# Tuning a minibinder against a bacterial NUDIX hydrolase

The target is a bacterial NUDIX hydrolase.

Target sequence: MKTVHHRSAGGLVVRGSSILLISTQGGRRWQLPKGHIEEGETPEETAVREVREETGVTGRVVAPLPGVEYWFVEKGVHRVHKQVDYFLLTYVSGDTADFDSREVSGAEWFSWDEGISRLSFENERRVVQEARAIVQPDRQASGQTG

Starting binder: QDYDDYLYANIFPFFDDDGRLNVHVTLFIDDDGEFEKIEFEFAIADEDELEEIVDRVFEMDIDEVAEYLEELEEQ

Modelled complex:
């Protein structure tokens, strides 16, 4: 039983106090935009391209985020080891009304709290929390209540 | 009502705040178009145990895999 290995890159776009997520599975699953790294692309280039293709938004890479490693298992069909490079992006242009409905079910801006709560995967929630520490470094020290 | 036999899972290893290796497993179940998920999180010894978990989840039916993961979580 051979495991298939995928290398992907994705990004978290920040616009003011909002973050950008996509939905899949008919709106049931929320996640960060990401996709396979193509031949000749850097992970940074992939992240910008995939965000644009899926959400209609153009962002600029400002920092790397922690990458993630996980297994996607479909009983008896697929066993995939995934490694994803994530990047923090700042909003440049574009409109989520232009999301690609052939690839995703939606693209929306959320507050940090709402976005973290909406994410379907623990690995991505952890990535977004690390990004928040970069963007809002004093939040946890201030003892904010919510 | 019977659940769909098709099962997929997200198996995410991570180190906790104490530096221990853990795994977070999310099982996704499609029950007549209703998406349900069951989550488990527990410490594991090493990458060999992670590989065993991946192998077991790939081969098991929904009832077996849920019971298996519950027992690992209770250890």
């Amino acid at each position: 039983m051979k495991t298939v290995h995928h290398r992907s890159a994705g990004g978290l776009v920040v616009r003011g106090s909002s973050i950008l997520l996509i939905s899949t599975q008919g709106g049931r699953r929320w996640q960060l935009p990401k996709g396979h790294i193509e031949e000749g692309e850097t992970p940074e280039e992939t992240a910008v391209r995939e965000v644009r293709e899926e959400t209609g938004v153009t962002g600029r890479v400002v920092a790397p985020l922690p990458g993630v490693e996980y297994w996607f298992v479909e009983k008896g069909v697929h066993r995939v080891h995934k490694q994803v490079d994530y990047f923090l992006l700042t909003y440049v242009s574009g409109d989520t009304a232009d999301f690609d409905s052939r690839e995703v079910s939606g693209a929306e801006w959320f507050s940090w709290d709402e976005g973290i709560s909406r994410l379907s995967f623990e690995n991505e929630r952890r990535v977004v929390q690390e990004a928040r520490a970069i963007v809002q470094p004093d939040r946890q020290a201030s003892g904010q209540t919510g | 009502q019977d659940y769909d036999d098709y099962l997929y899972a997200n198996i995410f290893p991570f180190f906790d705040d104490d530096g221990r290796l853990n795994v977070h497993v999310t099982l996704f179940i499609d029950d007549d178009g209703e998406f349900e998920k069951i989550e488990f999180e527990f410490a594991i010894a090493d990458e060999d145990e992670l590989e065993e978990i991946v192998d077991r989840v790939f081969e098991m039916d929904i009832d077996e895999v849920a019971e298996y993961l519950e027992e690992l979580e209770e250890q």

Every structure and outcome here is a computed prediction, and no binding has been measured.

## Round 1: E39D/E59P

What happens when the binder gets a shorter acid in strand 3 and a proline in helix 1?

Prediction: Binding is reduced, so the starting design remains the template, the best design so far. Binder E39 forms a salt bridge with target R125 that D39 lacks, while position 59 only skims the target either way. The shorter reach or proline's strain on a helix could be responsible.

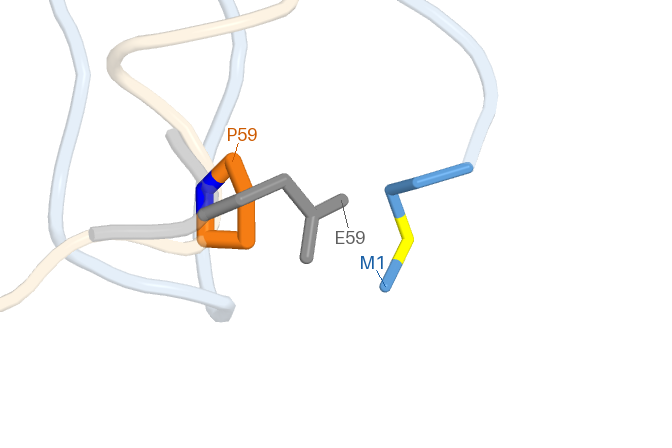
E59P near target M1, with the old side chain gray, the new one orange and target residues blue. Here and below, any dashes link polar atoms that lie close in one sampled model; the description keeps to bonds found in a majority of the models.

## Round 2: N10I

Does the binder's strand 1 benefit from trading a polar amide for a branched hydrocarbon?

Prediction: Binding is essentially unchanged, and the template stays. Like asparagine, isoleucine rests against target Y70 and F121, and it also reaches F72. Binder E39 loses its salt bridge with target R125, possibly offsetting the extra hydrophobic contact.

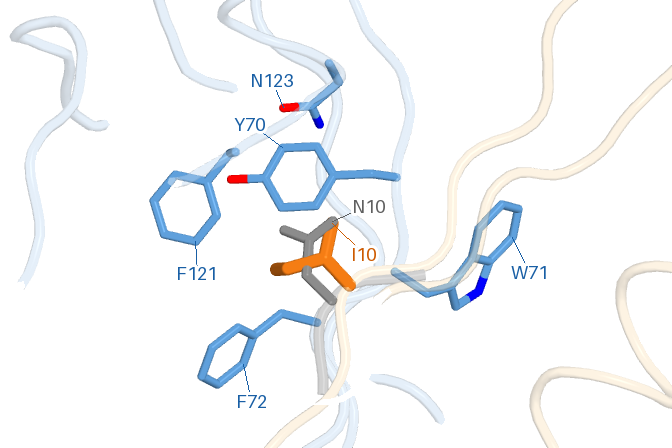
N10I among target Y70, W71, F72, F121 and N123.

## Round 3: G33D/V57M

How does the binder fare with aspartate in a loop and methionine in helix 1?

Prediction: The pair is harmless but is not kept. Binder M57 covers target V73 as valine does, and D33 gives up glycine's faint contact with target R28. Elsewhere, binder D2 gains a hydrogen bond to target S8 and binder F12 leaves target Y70, with no net benefit.

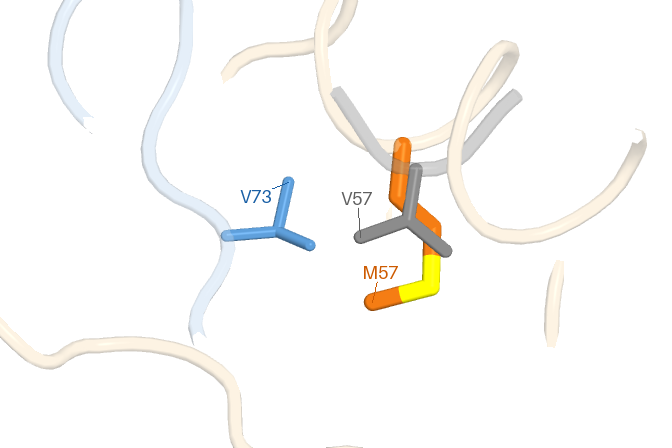
V57M beside target V73.

## Round 4: A9Y

What if a small alanine in the binder's strand 1 becomes tyrosine?

Prediction: This substitution is harmful. Binder A9 pairs its backbone with that of target V73. Tyrosine leans on target F72 and V73 but loses that hydrogen bond, suggesting that its bulk disturbs the pairing of the two strands.

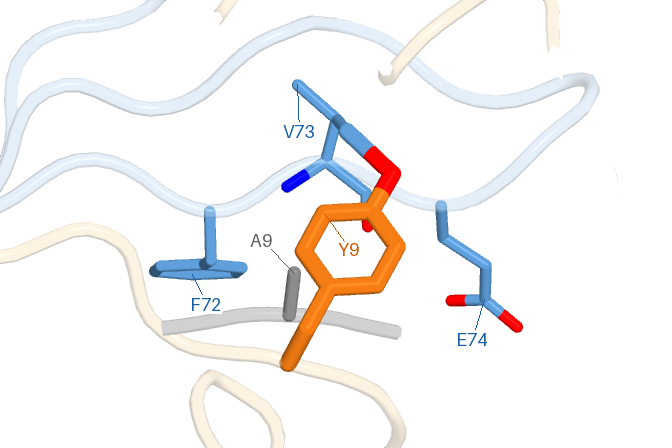
A9Y with target F72, V73 and E74.

## Round 5: F14L/E41D

What comes of trimming side chains in the binder's strands 1 and 3?

Prediction: Binding is reduced. Binder L14 still lies against target R126, but D41 loses glutamate's slight contact with it, and the binder shifts position. A flat ring may suit arginine better than leucine does, though neither substitution is tested alone.

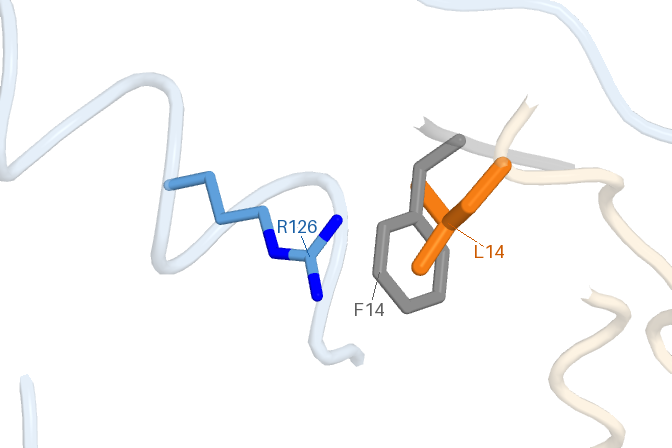
F14L next to target R126.

## Round 6: Y8I/D55E

Do isoleucine in strand 1 and a longer acid in helix 1 suit the binder?

Prediction: Binding stays about level, and neither is retained. Binder I8 keeps target F72 but loses tyrosine's hydrogen bond to target R29 and its contact with E74. The salt bridge from binder position 55 to target R79 fades to a graze. New contacts, binder Y6 with target E74 and binder F28 with target R29, may compensate.

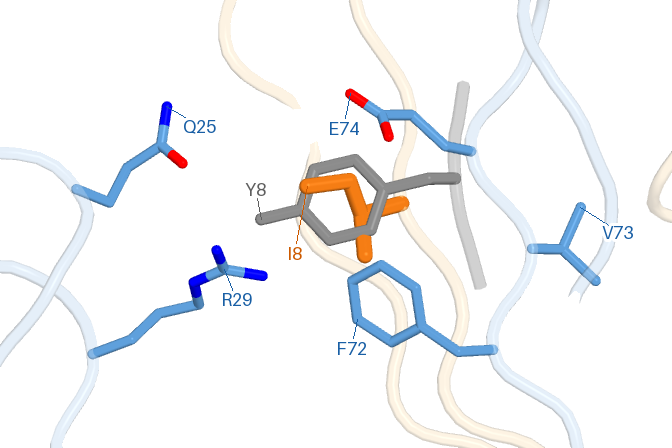
Y8I with target Q25, R29, F72, V73 and E74.

## Round 7: Y8Q/F58Y

What about glutamine at binder position 8, along with an added hydroxyl on a ring in helix 1?

Prediction: Binding is improved, and Y8Q/F58Y becomes the template. Binder Q8 preserves the hydrogen bond to target R29 and the contacts with F72 and E74. Binder Y58 stays nestled among target M1, V73, H78 and R79, while its backbone hydrogen bond moves from target G76 to K75. Binder F28 also meets target R29. Either substitution could account for the gain.

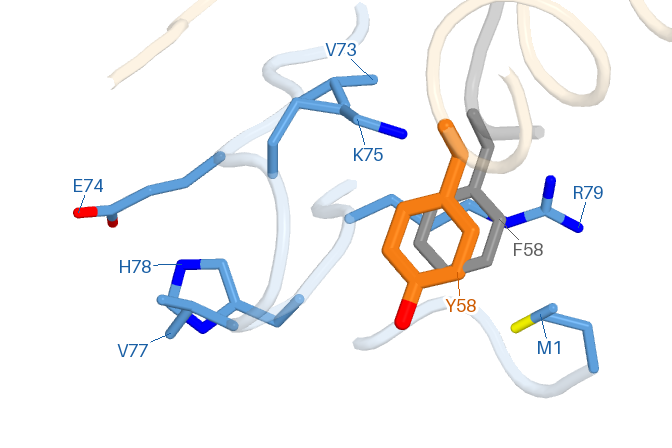
F58Y among target M1, V73, K75, H78 and R79.

## Round 8: Y6P

How does the binder's strand 1 respond to a proline near its beginning?

Prediction: The proline is harmful. Binder Y6 has no stable target contact, yet replacing it costs binder L7 its backbone pairing with target K75, and binder Q8 its hydrogen bond to target R29. Proline's constrained backbone probably distorts the neighboring stretch.

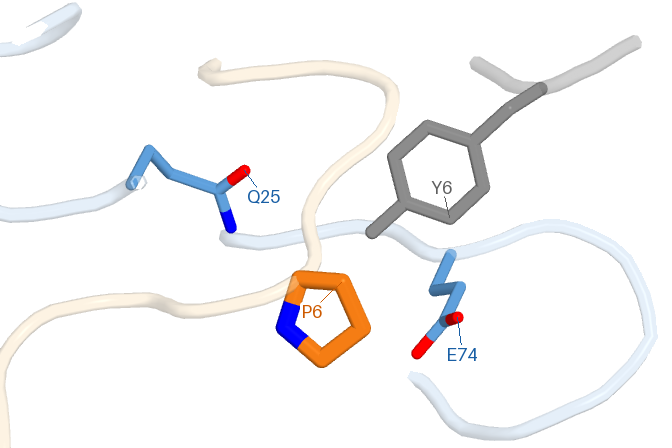
Y6P near target Q25 and E74, with the old binder overlaid on the new pose.

## Round 9: F35E

What follows when an aromatic ring in the binder's strand 3 gives way to an acid?

Prediction: Binding is greatly improved, and F35E joins the template. Phenylalanine simply rests against target R28, whereas glutamate forms salt bridges with target R28 and R29. Matching this positive patch with a negative charge is the likely reason.

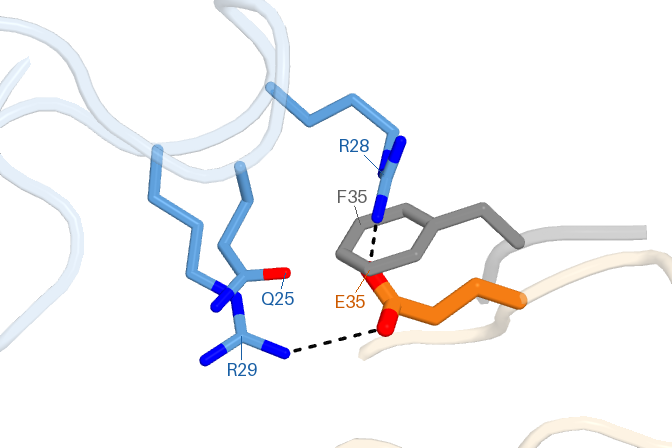
F35E with target Q25, R28 and R29.

## Round 10: D2G/Y6P

How does proline 6 behave in the new template, paired with glycine in the binder's opening loop?

Prediction: Binding is reduced. Position 2 holds no lasting contact before or after, and binder P6 only brushes target K75. Farther away, binder E35 loses target R28 and binder Y58 loses its hydrogen bond to target K75. Gains such as a salt bridge from binder E41 to target R126 apparently fall short.

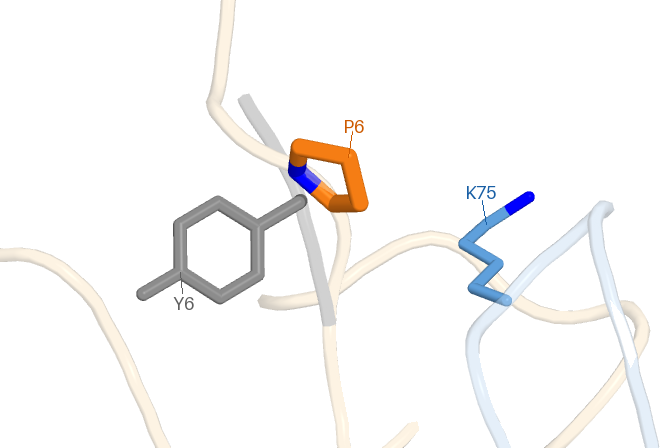
Y6P near target K75.

## Round 11: E47R

Does reversing a charge in the binder's helix 1 matter?

Prediction: The reversal is harmless, though it is not adopted. Binder E47 has no regular partner on the target, while arginine forms a salt bridge with target E69. That pairing may only just repay the cost of shedding water and immobilizing a long side chain.

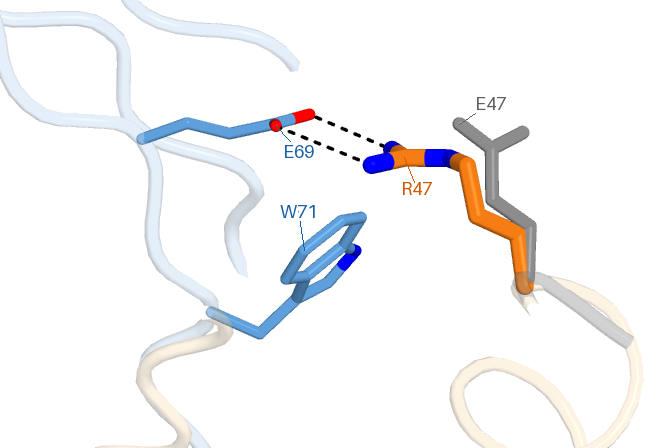
E47R with target E69 and W71.

## Round 12: D4G/A9P

What do a glycine in the binder's opening loop and a proline within strand 1 bring?

Prediction: Binding is sharply reduced, and the binder can no longer be placed reliably. Binder D4 has no firm contact to lose, but A9 pairs with the backbone of target V73. Proline lacks the amide hydrogen used in strand pairing, making it the likelier cause.

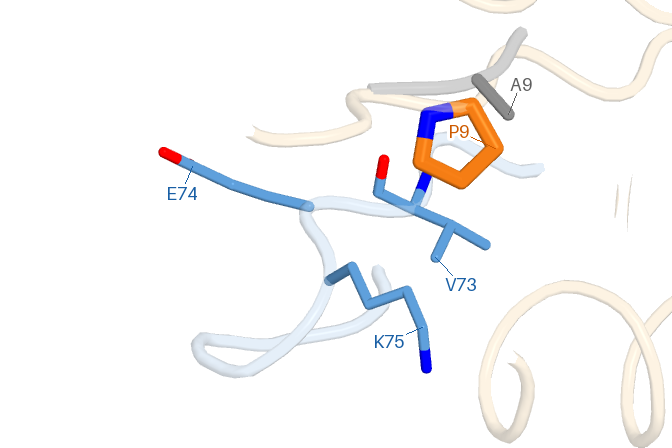
A9P near target V73, E74 and K75, with the variant overlaid on the earlier design's pose.

## Round 13: D2G

What does glycine at binder position 2 do by itself?

Prediction: Binding is effectively unchanged, as is the template. Neither residue engages the target consistently, which points to Y6P as the source of the loss in round 10.

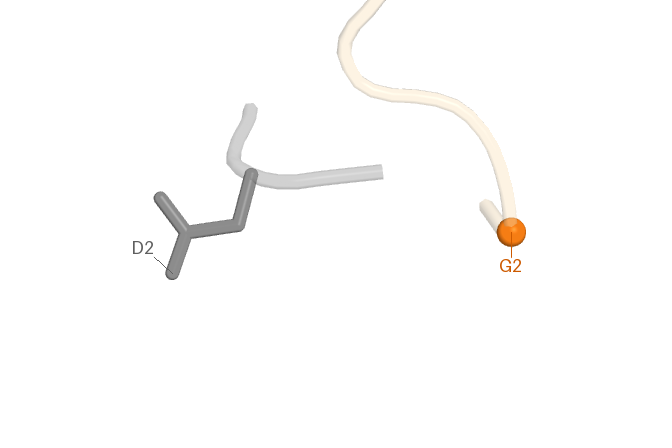
D2G, with the old binder overlaid on the new pose and no target residue near enough to draw.

## Round 14: F12S/E47R

Suppose a ring in the binder's strand 1 shrinks to serine, alongside arginine 47: what changes?

Prediction: Together they are harmless, but the template stands. Binder F12 lies against target Y70, E122, N123 and R126. Serine keeps Y70 and N123 and hydrogen bonds to target N123 and the E69 backbone, while binder R47 again pairs with E69. These polar contacts may make up for the missing ring.

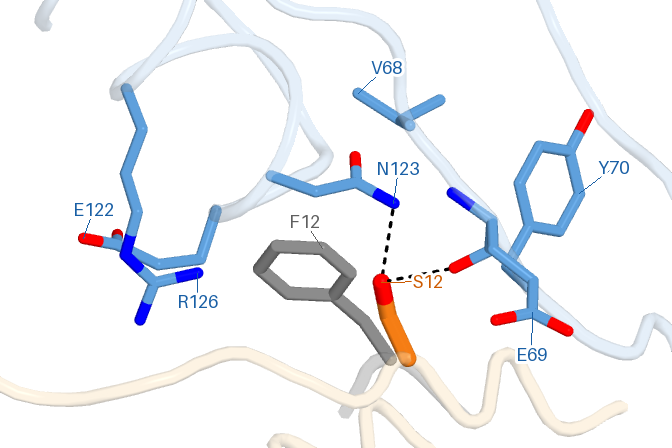
F12S among target E69, Y70, E122, N123 and R126.

## Round 15: Y6P

What does proline 6 do alone in a binder carrying F35E?

Prediction: It is very harmful. Neither tyrosine nor proline holds the target here, but binder E35 loses target R28, and binder Y58 and M60 lose backbone hydrogen bonds to target K75. The damage appears indirect, probably passed along through the strand's shape.

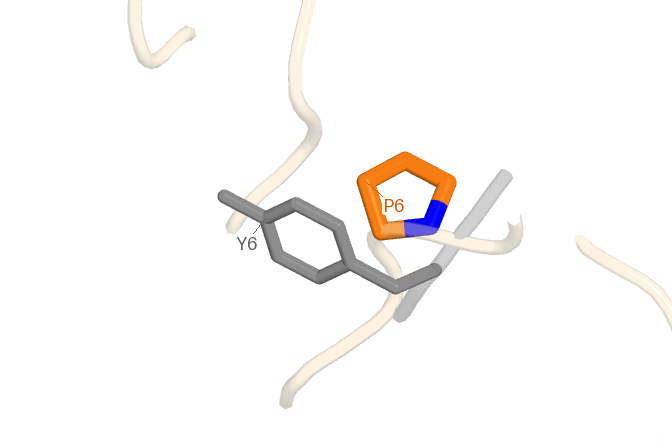
Y6P, with no target residue near enough to draw.

## Round 16: Q1S/N10V

How do serine at the binder's N-terminus and valine in strand 1 perform?

Prediction: Binding is reduced. Position 1 stays free, and binder V10 touches target Y70 and F121 just as asparagine does, so the local contacts offer no explanation. Losses elsewhere may matter, including binder L7's backbone bond to target K75 and binder E35's salt bridge to target R28.

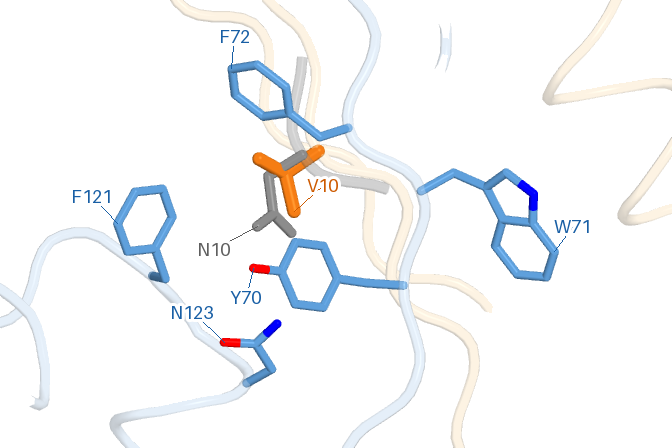
N10V among target Y70, W71, F72, F121 and N123.

## Round 17: F12S/D30E

What if serine 12 comes with a longer acid in the binder's strand 2?

Prediction: This combination is harmful. Binder S12 repeats its hydrogen bonds from round 14 but now loses target Y70, while E30 adds only a glancing contact with target R28. The difference between the rounds could reflect either the presence of D30E or the absence of E47R.

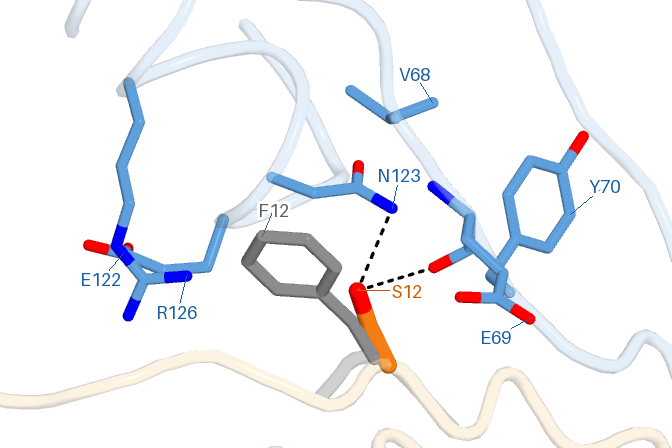
F12S with target E69, Y70, E122, N123 and R126.

## Round 18: V54Y/E59Y

What is the effect of two new tyrosines in the binder's helix 1?

Prediction: Binding is greatly reduced. Binder Y54 keeps valine's contact with target W71, reaches V73 and R79, and hydrogen bonds to target T3. Position 59 remains peripheral. The contacts do not explain the drop, although a large ring may crowd the space valine fills.

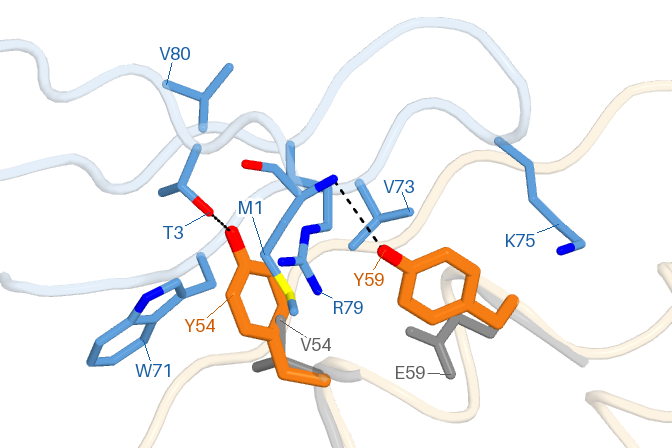
V54Y/E59Y with target M1, T3, W71, V73, K75 and R79.

## Round 19: F28L/D55R

How does the binder take to leucine in strand 2 and arginine in helix 1?

Prediction: The pair is severely harmful, leaving no trustworthy arrangement of the complex. In the template, binder F28 sits against target R29 and F121, and binder D55 pairs with target R79. Arginine would probably repel R79, and leucine may fill the ring's place poorly, but the effects cannot be separated.

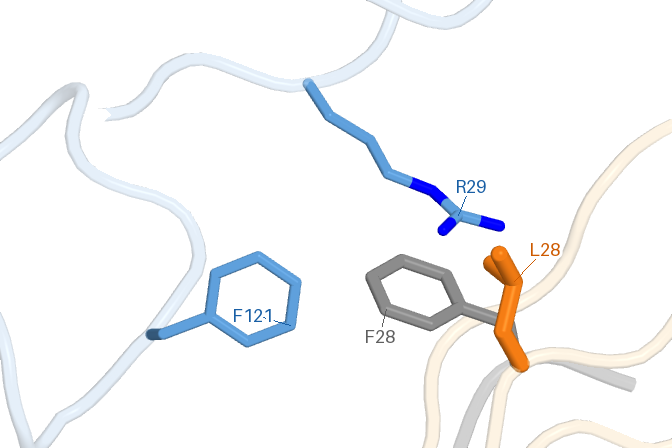
F28L near target R29 and F121, with the variant overlaid on the earlier design's pose.

## What the predictions favor

The best design carries Y8Q/F35E/F58Y. Its predicted binding is greatly improved over the start, and its interface is modelled with confidence.

Final binder: QDYDDYLQANIFPFFDDDGRLNVHVTLFIDDDGEEEKIEFEFAIADEDELEEIVDRVYEMDIDEVAEYLEELEEQ

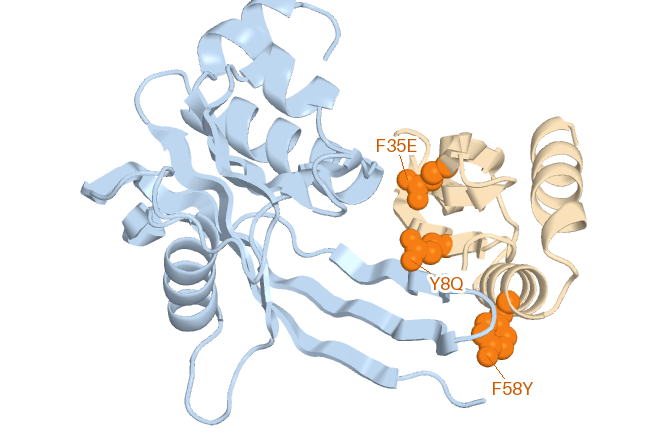
The final complex, with the target pale blue, the binder pale orange and the side chains that differ from the start as orange spheres.

The predictions favor a regular first strand in the binder, with L7, A9 and I11 pairing backbone to backbone with target K75, V73 and W71. They prefer a small residue at position 9 and disfavor proline there or at position 6.

The clearest gain comes from an acid at binder position 35, facing target R28 and R29. Binder E39 and D55 likewise meet target R125 and R79, although each salt bridge can lapse without a net predicted loss. Glutamine at binder position 8 and tyrosine at 58 are favored as a pair.

Around these, the best model keeps aliphatic side chains at binder positions 50, 54 and 57 against target W71 and V73, and aromatic rings at 12, 14 and 28, with serine at 12 tolerated in only one combination. Smaller residues at 14 or 28, a bulky ring at 54 and a positive charge at 55 all appear in pairs predicted to be harmful, so they are best avoided until tested alone.